User: The target is a polymerase beta nucleotidyltransferase domain-containing protein from Betaproteobacteria, possibly a single domain of it: MIDDGLFDAIKRLREWAQARPHVRRLWVYGSRLKGVQRTDSDIDIAMEIDPVGNDETARDSWGCHRTEWETEMTALVPYEVHLQDYDLTNPTSRVVTYIGCCAALVYQRDDVAGG

The starting design is a 67-residue minibinder: SNPNRTLLAIMEFLKEQDSELLRSPEARQAVDDFIQAVRDADDLDDEKVKDDIWARNGEVNRLIMAQ

Folding the sequences together gives this model.
């Protein structure tokens, strides 16, 4: 049974992402999907982005904005958001590995589909 | 506590509440197939069952990302 708070959080995070052209995709993963004992205070979110504005790389954008984005997202949901960068150019990333099996894709920007 | 049941619930949510994500017939069918495989499983802790459900989850993600 899905928690009503999780549905609301997903909807609010999708709205947050829709307002930001640099956000390509969001996934829910991690503790919600691991089945281990934990507190109810955390949600793990993976996000794929384009570089923001004039930044040369997505890595630069993450360096400049990660804390801000985490704070904004945490303010919208009843969980502390742990935000992770998803980077397809790093195939050995633990996040890339886990998303292949234990993550739910919950947002995709319209223009990244159908490639 | 079972990760596959949480993922099932999210798949059912996406299928019923957000057709924008599941635009292609192939992606929608893959979600239906995932849901049925979880429902038909006798033991979600069996390693062969977990491997199958893992592969199906990856296929759903691949099809959504390709549409």
């Amino acid at each position: 049974m899905i928690d009503d708070g999780l549905f609301d959080a997903i909807k609010r995070l999708r709205e947050w992402a829709q307002a930001r052209p640099h956000v390509r995709r969001l996934w829910v993963y991690g503790s919600r999907l691991k089945g281990v004992q934990r507190t109810d205070s955390d949600i793990d979110i993976a996000m794929e982005i384009d570089p923001v504005g004039n930044d040369e790389t997505a890595r630069d954008s993450w360096g400049c904005h990660r804390t801000e984005w985490e704070t904004e997202m945490t303010a919208l949901v009843p969980y502390e958001v742990h935000l992770q960068d998803y980077d397809l150019t790093n195939p050995t990333s633990r996040v890339v590995t886990y998303i292949g099996c234990c993550a739910a894709l919950v947002y995709q920007r319209d223009d990244v589909a159908g490639g | 506590s079972n990760p596959n049941r949480t993922l099932l619930a999210i798949m059912e949510f996406l299928k019923e509440q957000d057709s924008e994500l599941l635009r292609s017939p192939e992606a929608r069918q893959a979600v239906d197939d995932f849901i049925q495989a979880v429902r038909d499983a006798d033991d979600l802790d069996d390693e062969k069952v977990k491997d199958d459900i893992w592969a199906r989850n990856g296929e759903v993600n691949r099809l959504i990302m390709a549409q």

What does the site look like?

Reply: The binder's first helix lies against a largely hydrophobic patch that includes target I2, L6, F7, I10, L33 and A104. The following loop reaches target R14 and the strand at V106 to Q108. The third helix meets the target's backbone around I99 to C101 and the side chains of R25, W27 and L105. All structures and binding effects here are computed predictions, not laboratory measurements.

User: With the starting design as the baseline, what does I64A do?

Reply: Binder I64, in the third helix, rests on target L105 and makes a backbone hydrogen bond to target Q108. The mutant comes out about level in the prediction. Alanine keeps the hydrogen bond and gives up the packing, which suggests that this side chain contributes little. The baseline keeps I64.

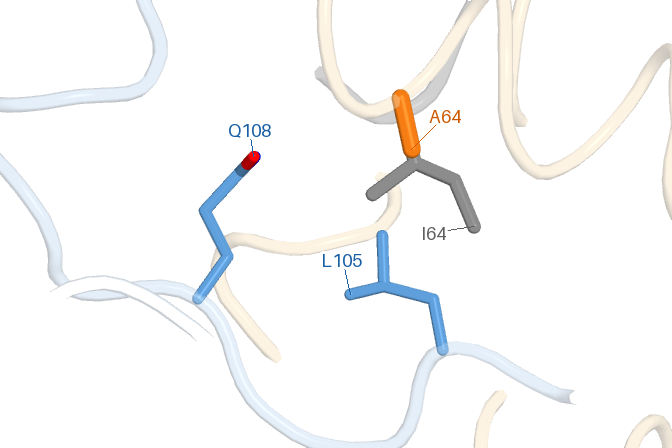
I64A beside target L105 and Q108, with the old side chain gray, the new one orange and target residues blue. These views use one predicted model apiece and draw its polar contacts as dashes; the text counts only contacts that most of the models share.

User: What about G58Q?

Reply: G58, in the same helix, only grazes target G100. Predicted binding is essentially unchanged, so glycine stays. Glutamine lies against G100 and hydrogen-bonds to its backbone, while elsewhere binder N61 gains contact with target W27 and binder A9 loses target I2. These changes may offset one another.

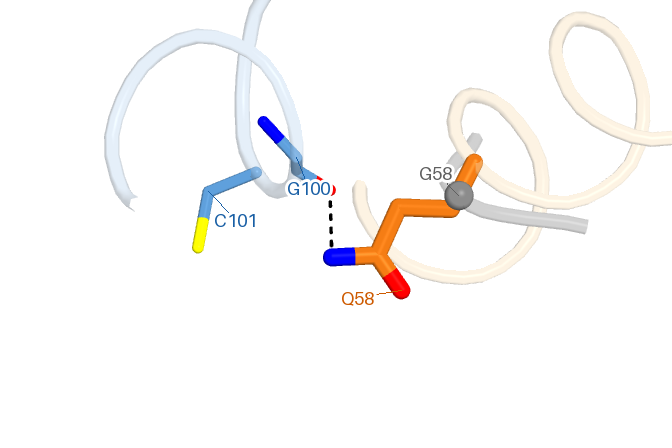
G58Q with target G100 and C101.

User: And D18Q?

Reply: D18, in the binder's loop, forms a salt bridge with target R14. The mutation is a predicted loss. The mutant has no reliably modelled position on the target, so its contacts are unknown, but removing the negative charge opposite the arginine is a plausible cause.

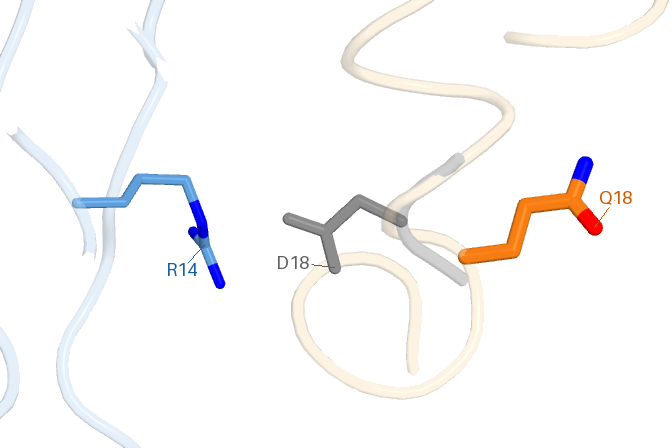
D18Q with target R14.

User: How does M65K fare?

Reply: M65, late in the third helix, lies against target R25 and W27. Lysine is predicted to weaken binding, and the binder's placement becomes uncertain. Methionine probably suits the tryptophan ring and the arginine's hydrocarbon stretch, whereas lysine would put one positive charge beside another.

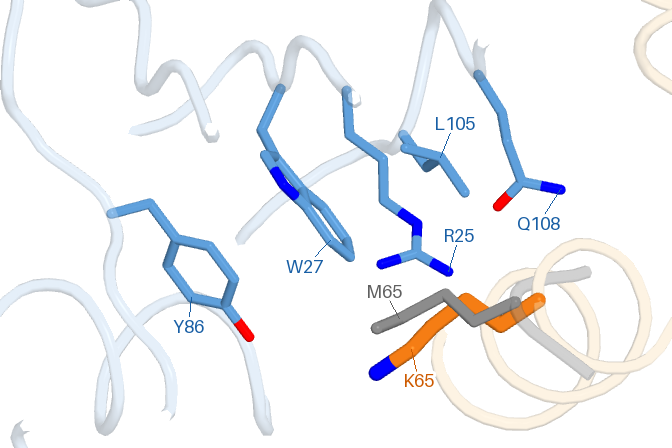
M65K with target R25, W27, Y86, L105 and Q108.

User: What happens with G58A?

Reply: Again the starting point is a glycine that just brushes target G100. The predicted effect is neutral, and the baseline stands. Alanine makes only glancing contact with target G100 and C101. This position seems to have room for a side chain without benefiting from either one tried.

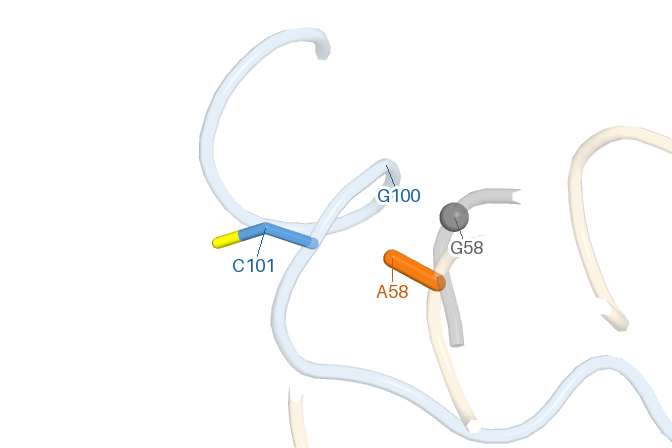
G58A with target G100 and C101.

User: What does L21N do?

Reply: L21 reaches from the binder's loop onto target V106, Y107 and Q108. This mutant comes out behind in the prediction, with no dependable arrangement of the complex. Asparagine is close to leucine in size but polar, so the likely cost is the hydrophobic contact that holds the loop against the strand.

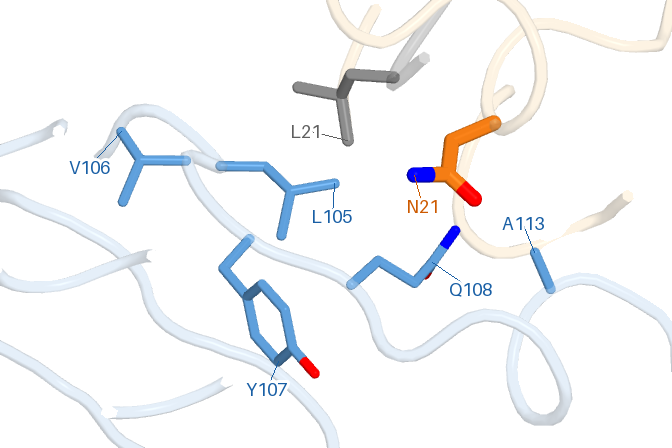
L21N with target L105, V106, Y107, Q108 and A113.

User: How about N61S?

Reply: N61, in the third helix, hydrogen-bonds to the backbone of target I99. The prediction shows no real change, and serine is not adopted. It loses that bond and only skims target A103 and L105, while binder M65 picks up target L88. Either the asparagine's bond is worth little, or adjustments elsewhere compensate.

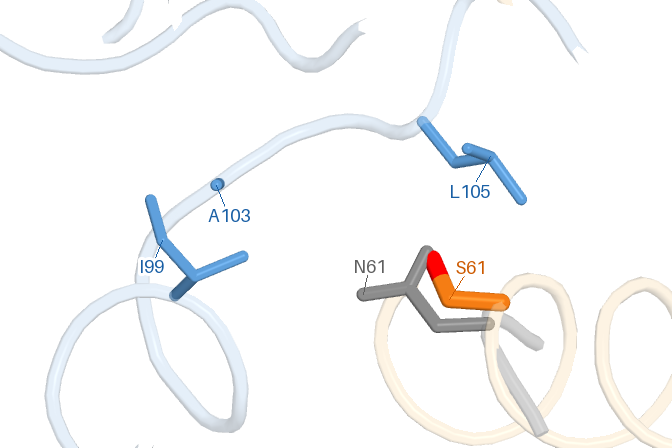
N61S with target I99, A103 and L105.

User: And L7I?

Reply: Binder L7, in the first helix, sits against target A104. The mutation is a predicted gain, and L7I joins the baseline. Isoleucine instead contacts target L33, C102 and A103, and binder N57 adds packing against target C101 and a hydrogen bond to the backbone of C102. Branching closer to the main chain may fit this hydrophobic spot better and help the third helix settle alongside.

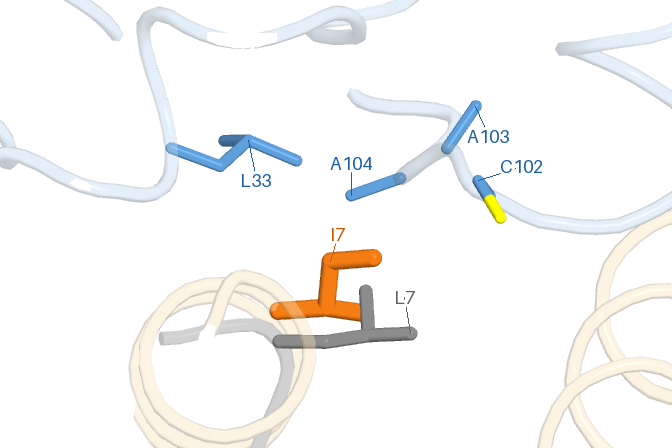
L7I with target L33, C102, A103 and A104.

User: What does F13A do to that baseline?

Reply: F13, in the first helix, lays its ring against target F7, I10 and K11. The predicted loss is large, and the binder can no longer be placed with confidence. A methyl group cannot cover the same surface, so the mutation probably removes a major hydrophobic anchor.

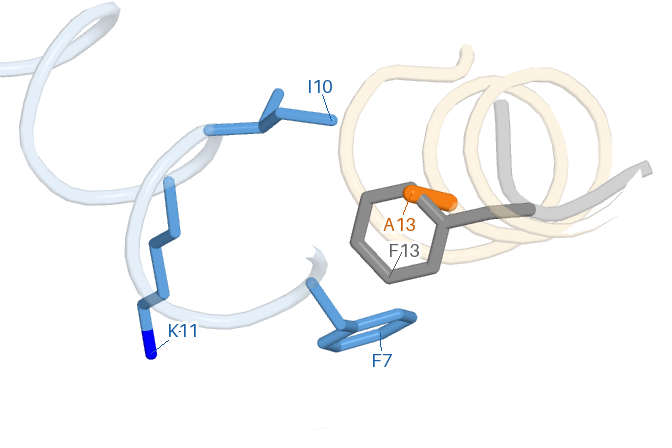
F13A with target F7, I10 and K11.

User: What about its neighbour, with L14Y?

Reply: Binder L14 rests on target V106. The predicted effect is negative. Tyrosine makes only faint contact with target L105, and the binder shifts: its F13 gains target R14 and V106, but its I7 loses target C102 and A103. The larger ring probably cannot fit where leucine does and displaces the helix.

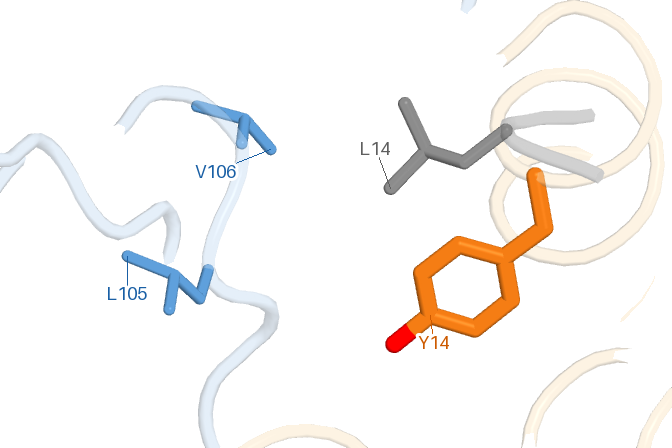
L14Y with target L105 and V106.

User: How does F13Q compare with the baseline?

Reply: This replaces the same ring that contacts target F7, I10 and K11. The mutant comes out far behind in the prediction, and no trustworthy bound structure emerges. Glutamine is longer than alanine, yet both fare badly, which suggests that this patch needs a broad nonpolar surface.

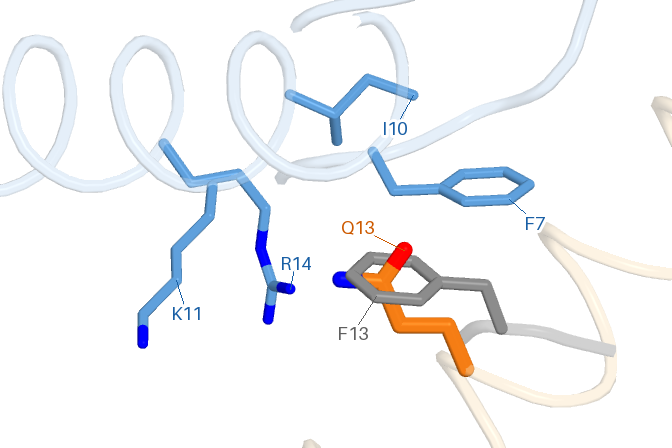
F13Q with target F7, I10, K11 and R14.

User: What happens with A66D?

Reply: In the current baseline, A66 at the end of the third helix shares a backbone-to-backbone hydrogen bond with target G114. Aspartate is predicted to weaken binding. It hardly reaches G114, and binder N61 loses a hydrogen bond to the backbone of target A103. Negative charge is generally unfavorable at a helix's C-terminal end, so it may unsettle this segment.

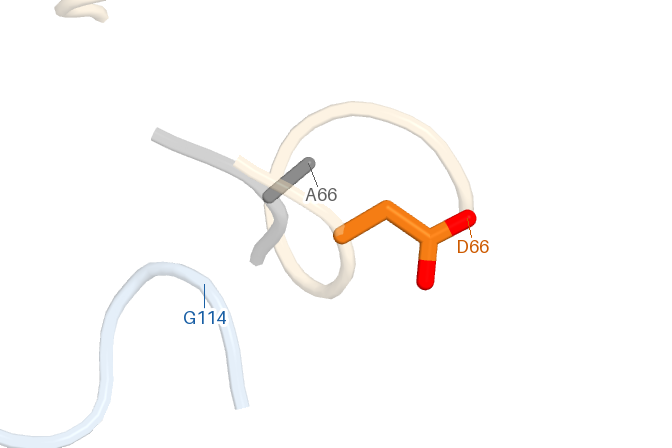
A66D with target G114.

User: And T6V?

Reply: Binder T6, in the first helix, touches target I2 and L33 and hydrogen-bonds to the L33 backbone. The mutant comes out ahead in the prediction, so the baseline now carries T6V with L7I. Valine keeps both packing contacts without the hydrogen bond, and binder P3 gains target S31. Swapping a hydroxyl for a methyl preserves the shape and probably suits these nonpolar neighbours enough to outweigh the lost bond.

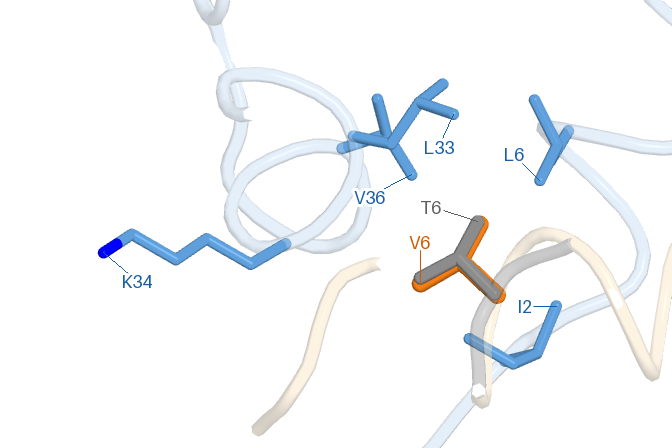
T6V with target I2, L6, L33, K34 and V36.

User: What does P3L do?

Reply: P3, at the start of the first helix, now lies against target S31 and K34. The predicted effect is strongly negative. Leucine contacts target G30, L33 and C102 instead, and binder E20 ends up near the like-charged target D110. That repulsion may contribute, as may the loss of a rigid proline that helps define the start of the helix.

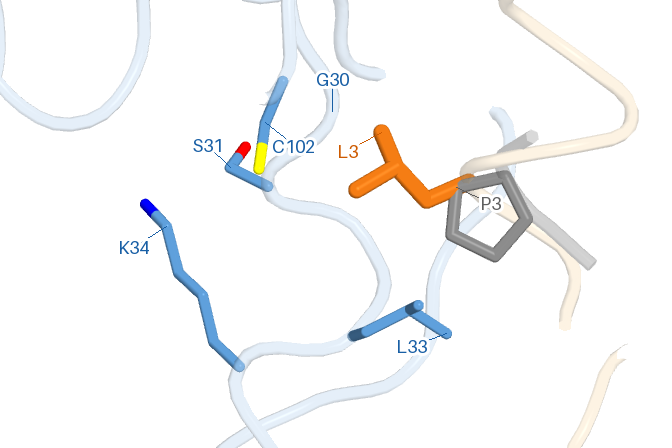
P3L with target G30, S31, L33, K34 and C102.

User: How about N61Q?

Reply: Binder N61 still hydrogen-bonds to the backbone of target I99. Glutamine is predicted to strengthen binding greatly, and it enters the baseline. It keeps the I99 bond, adds one to target W27 and lies against target G100, while binder L21 gains contact with target Q108. The extra methylene seems to let the amide bridge parts of the site that the shorter asparagine and serine do not span.

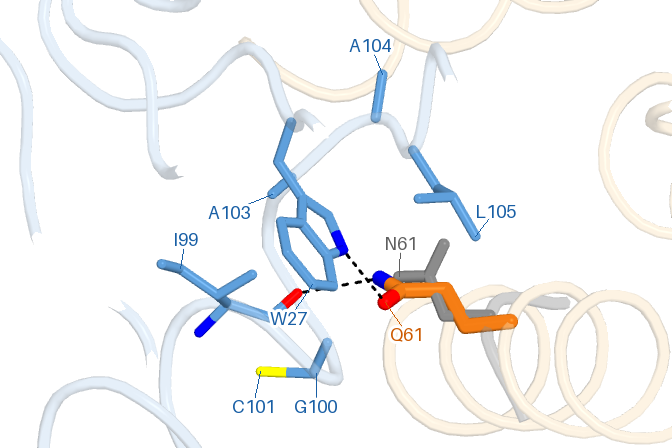
N61Q with target W27, I99, G100 and nearby residues.

User: What about K50W?

Reply: K50, in the third helix, has no consistent contact with the target. The result is a large predicted loss. Tryptophan finds no steady partner either. Elsewhere, binder N57 loses its hydrogen bond and packing with target C101, though other contacts appear, including binder W54 with target L33. The effect may be indirect, and the contacts do not clearly explain its size.

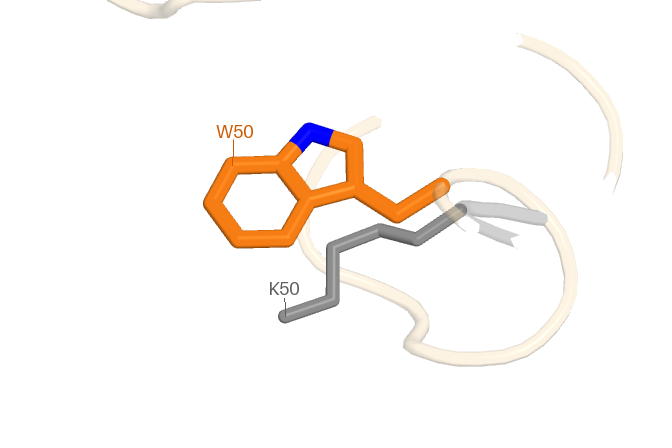
K50W, with the old binder laid onto the new pose and no target residue close enough to draw.

User: Which design is best overall?

Reply: The one carrying T6V, L7I and N61Q, which comes out far ahead of the start in the prediction and has a confidently modelled interface. Its sequence is: SNPNRVILAIMEFLKEQDSELLRSPEARQAVDDFIQAVRDADDLDDEKVKDDIWARNGEVQRLIMAQ

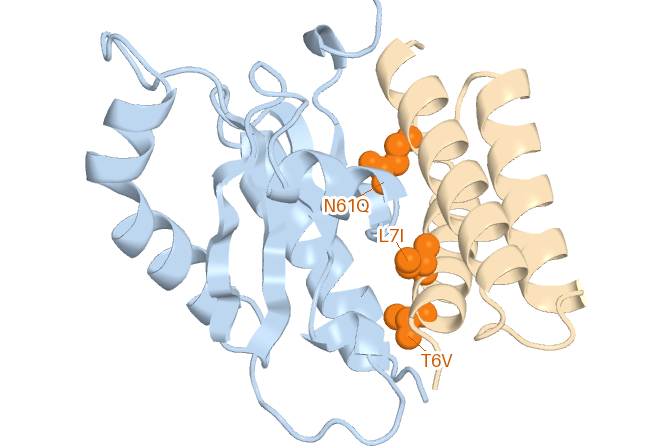
The whole final complex, with the target pale blue, the binder pale orange and the side chains changed by T6V, L7I and N61Q as orange spheres.

User: So what does this target want from a binder?

Reply: The predictions favor a closely fitted hydrophobic face on the first helix. That means valine at binder position 6 against target I2 and L33, isoleucine at 7 against target L33 and A103, and leucine at 14 against target V106. Position 13 appears to need a large nonpolar side chain such as phenylalanine over target F7, I10 and K11. Binder I10 also belongs to this face, though no mutant tests it. Beyond that helix, the predictions favor nonpolar L21 on the target's strand and M65 against target R25 and W27.

The favored polar residues have specific partners. Glutamine at binder position 61 reaches both target W27 and the I99 backbone, while binder N57, also untested, bonds to the backbone of target C101 and A103. Aspartate is preferred to glutamine at binder position 18, although its starting salt bridge with target R14 is not among the final modelled contacts. Positions 58 and 64 seem indifferent to the substitutions tried.

The predictions argue against shrinking binder F13, putting polar residues at 13 or 21, or introducing a bulky ring at 14, a positive charge at 65 or a negative one at 66. They also favor keeping binder P3 and K50, even though K50 makes no steady contact with the target.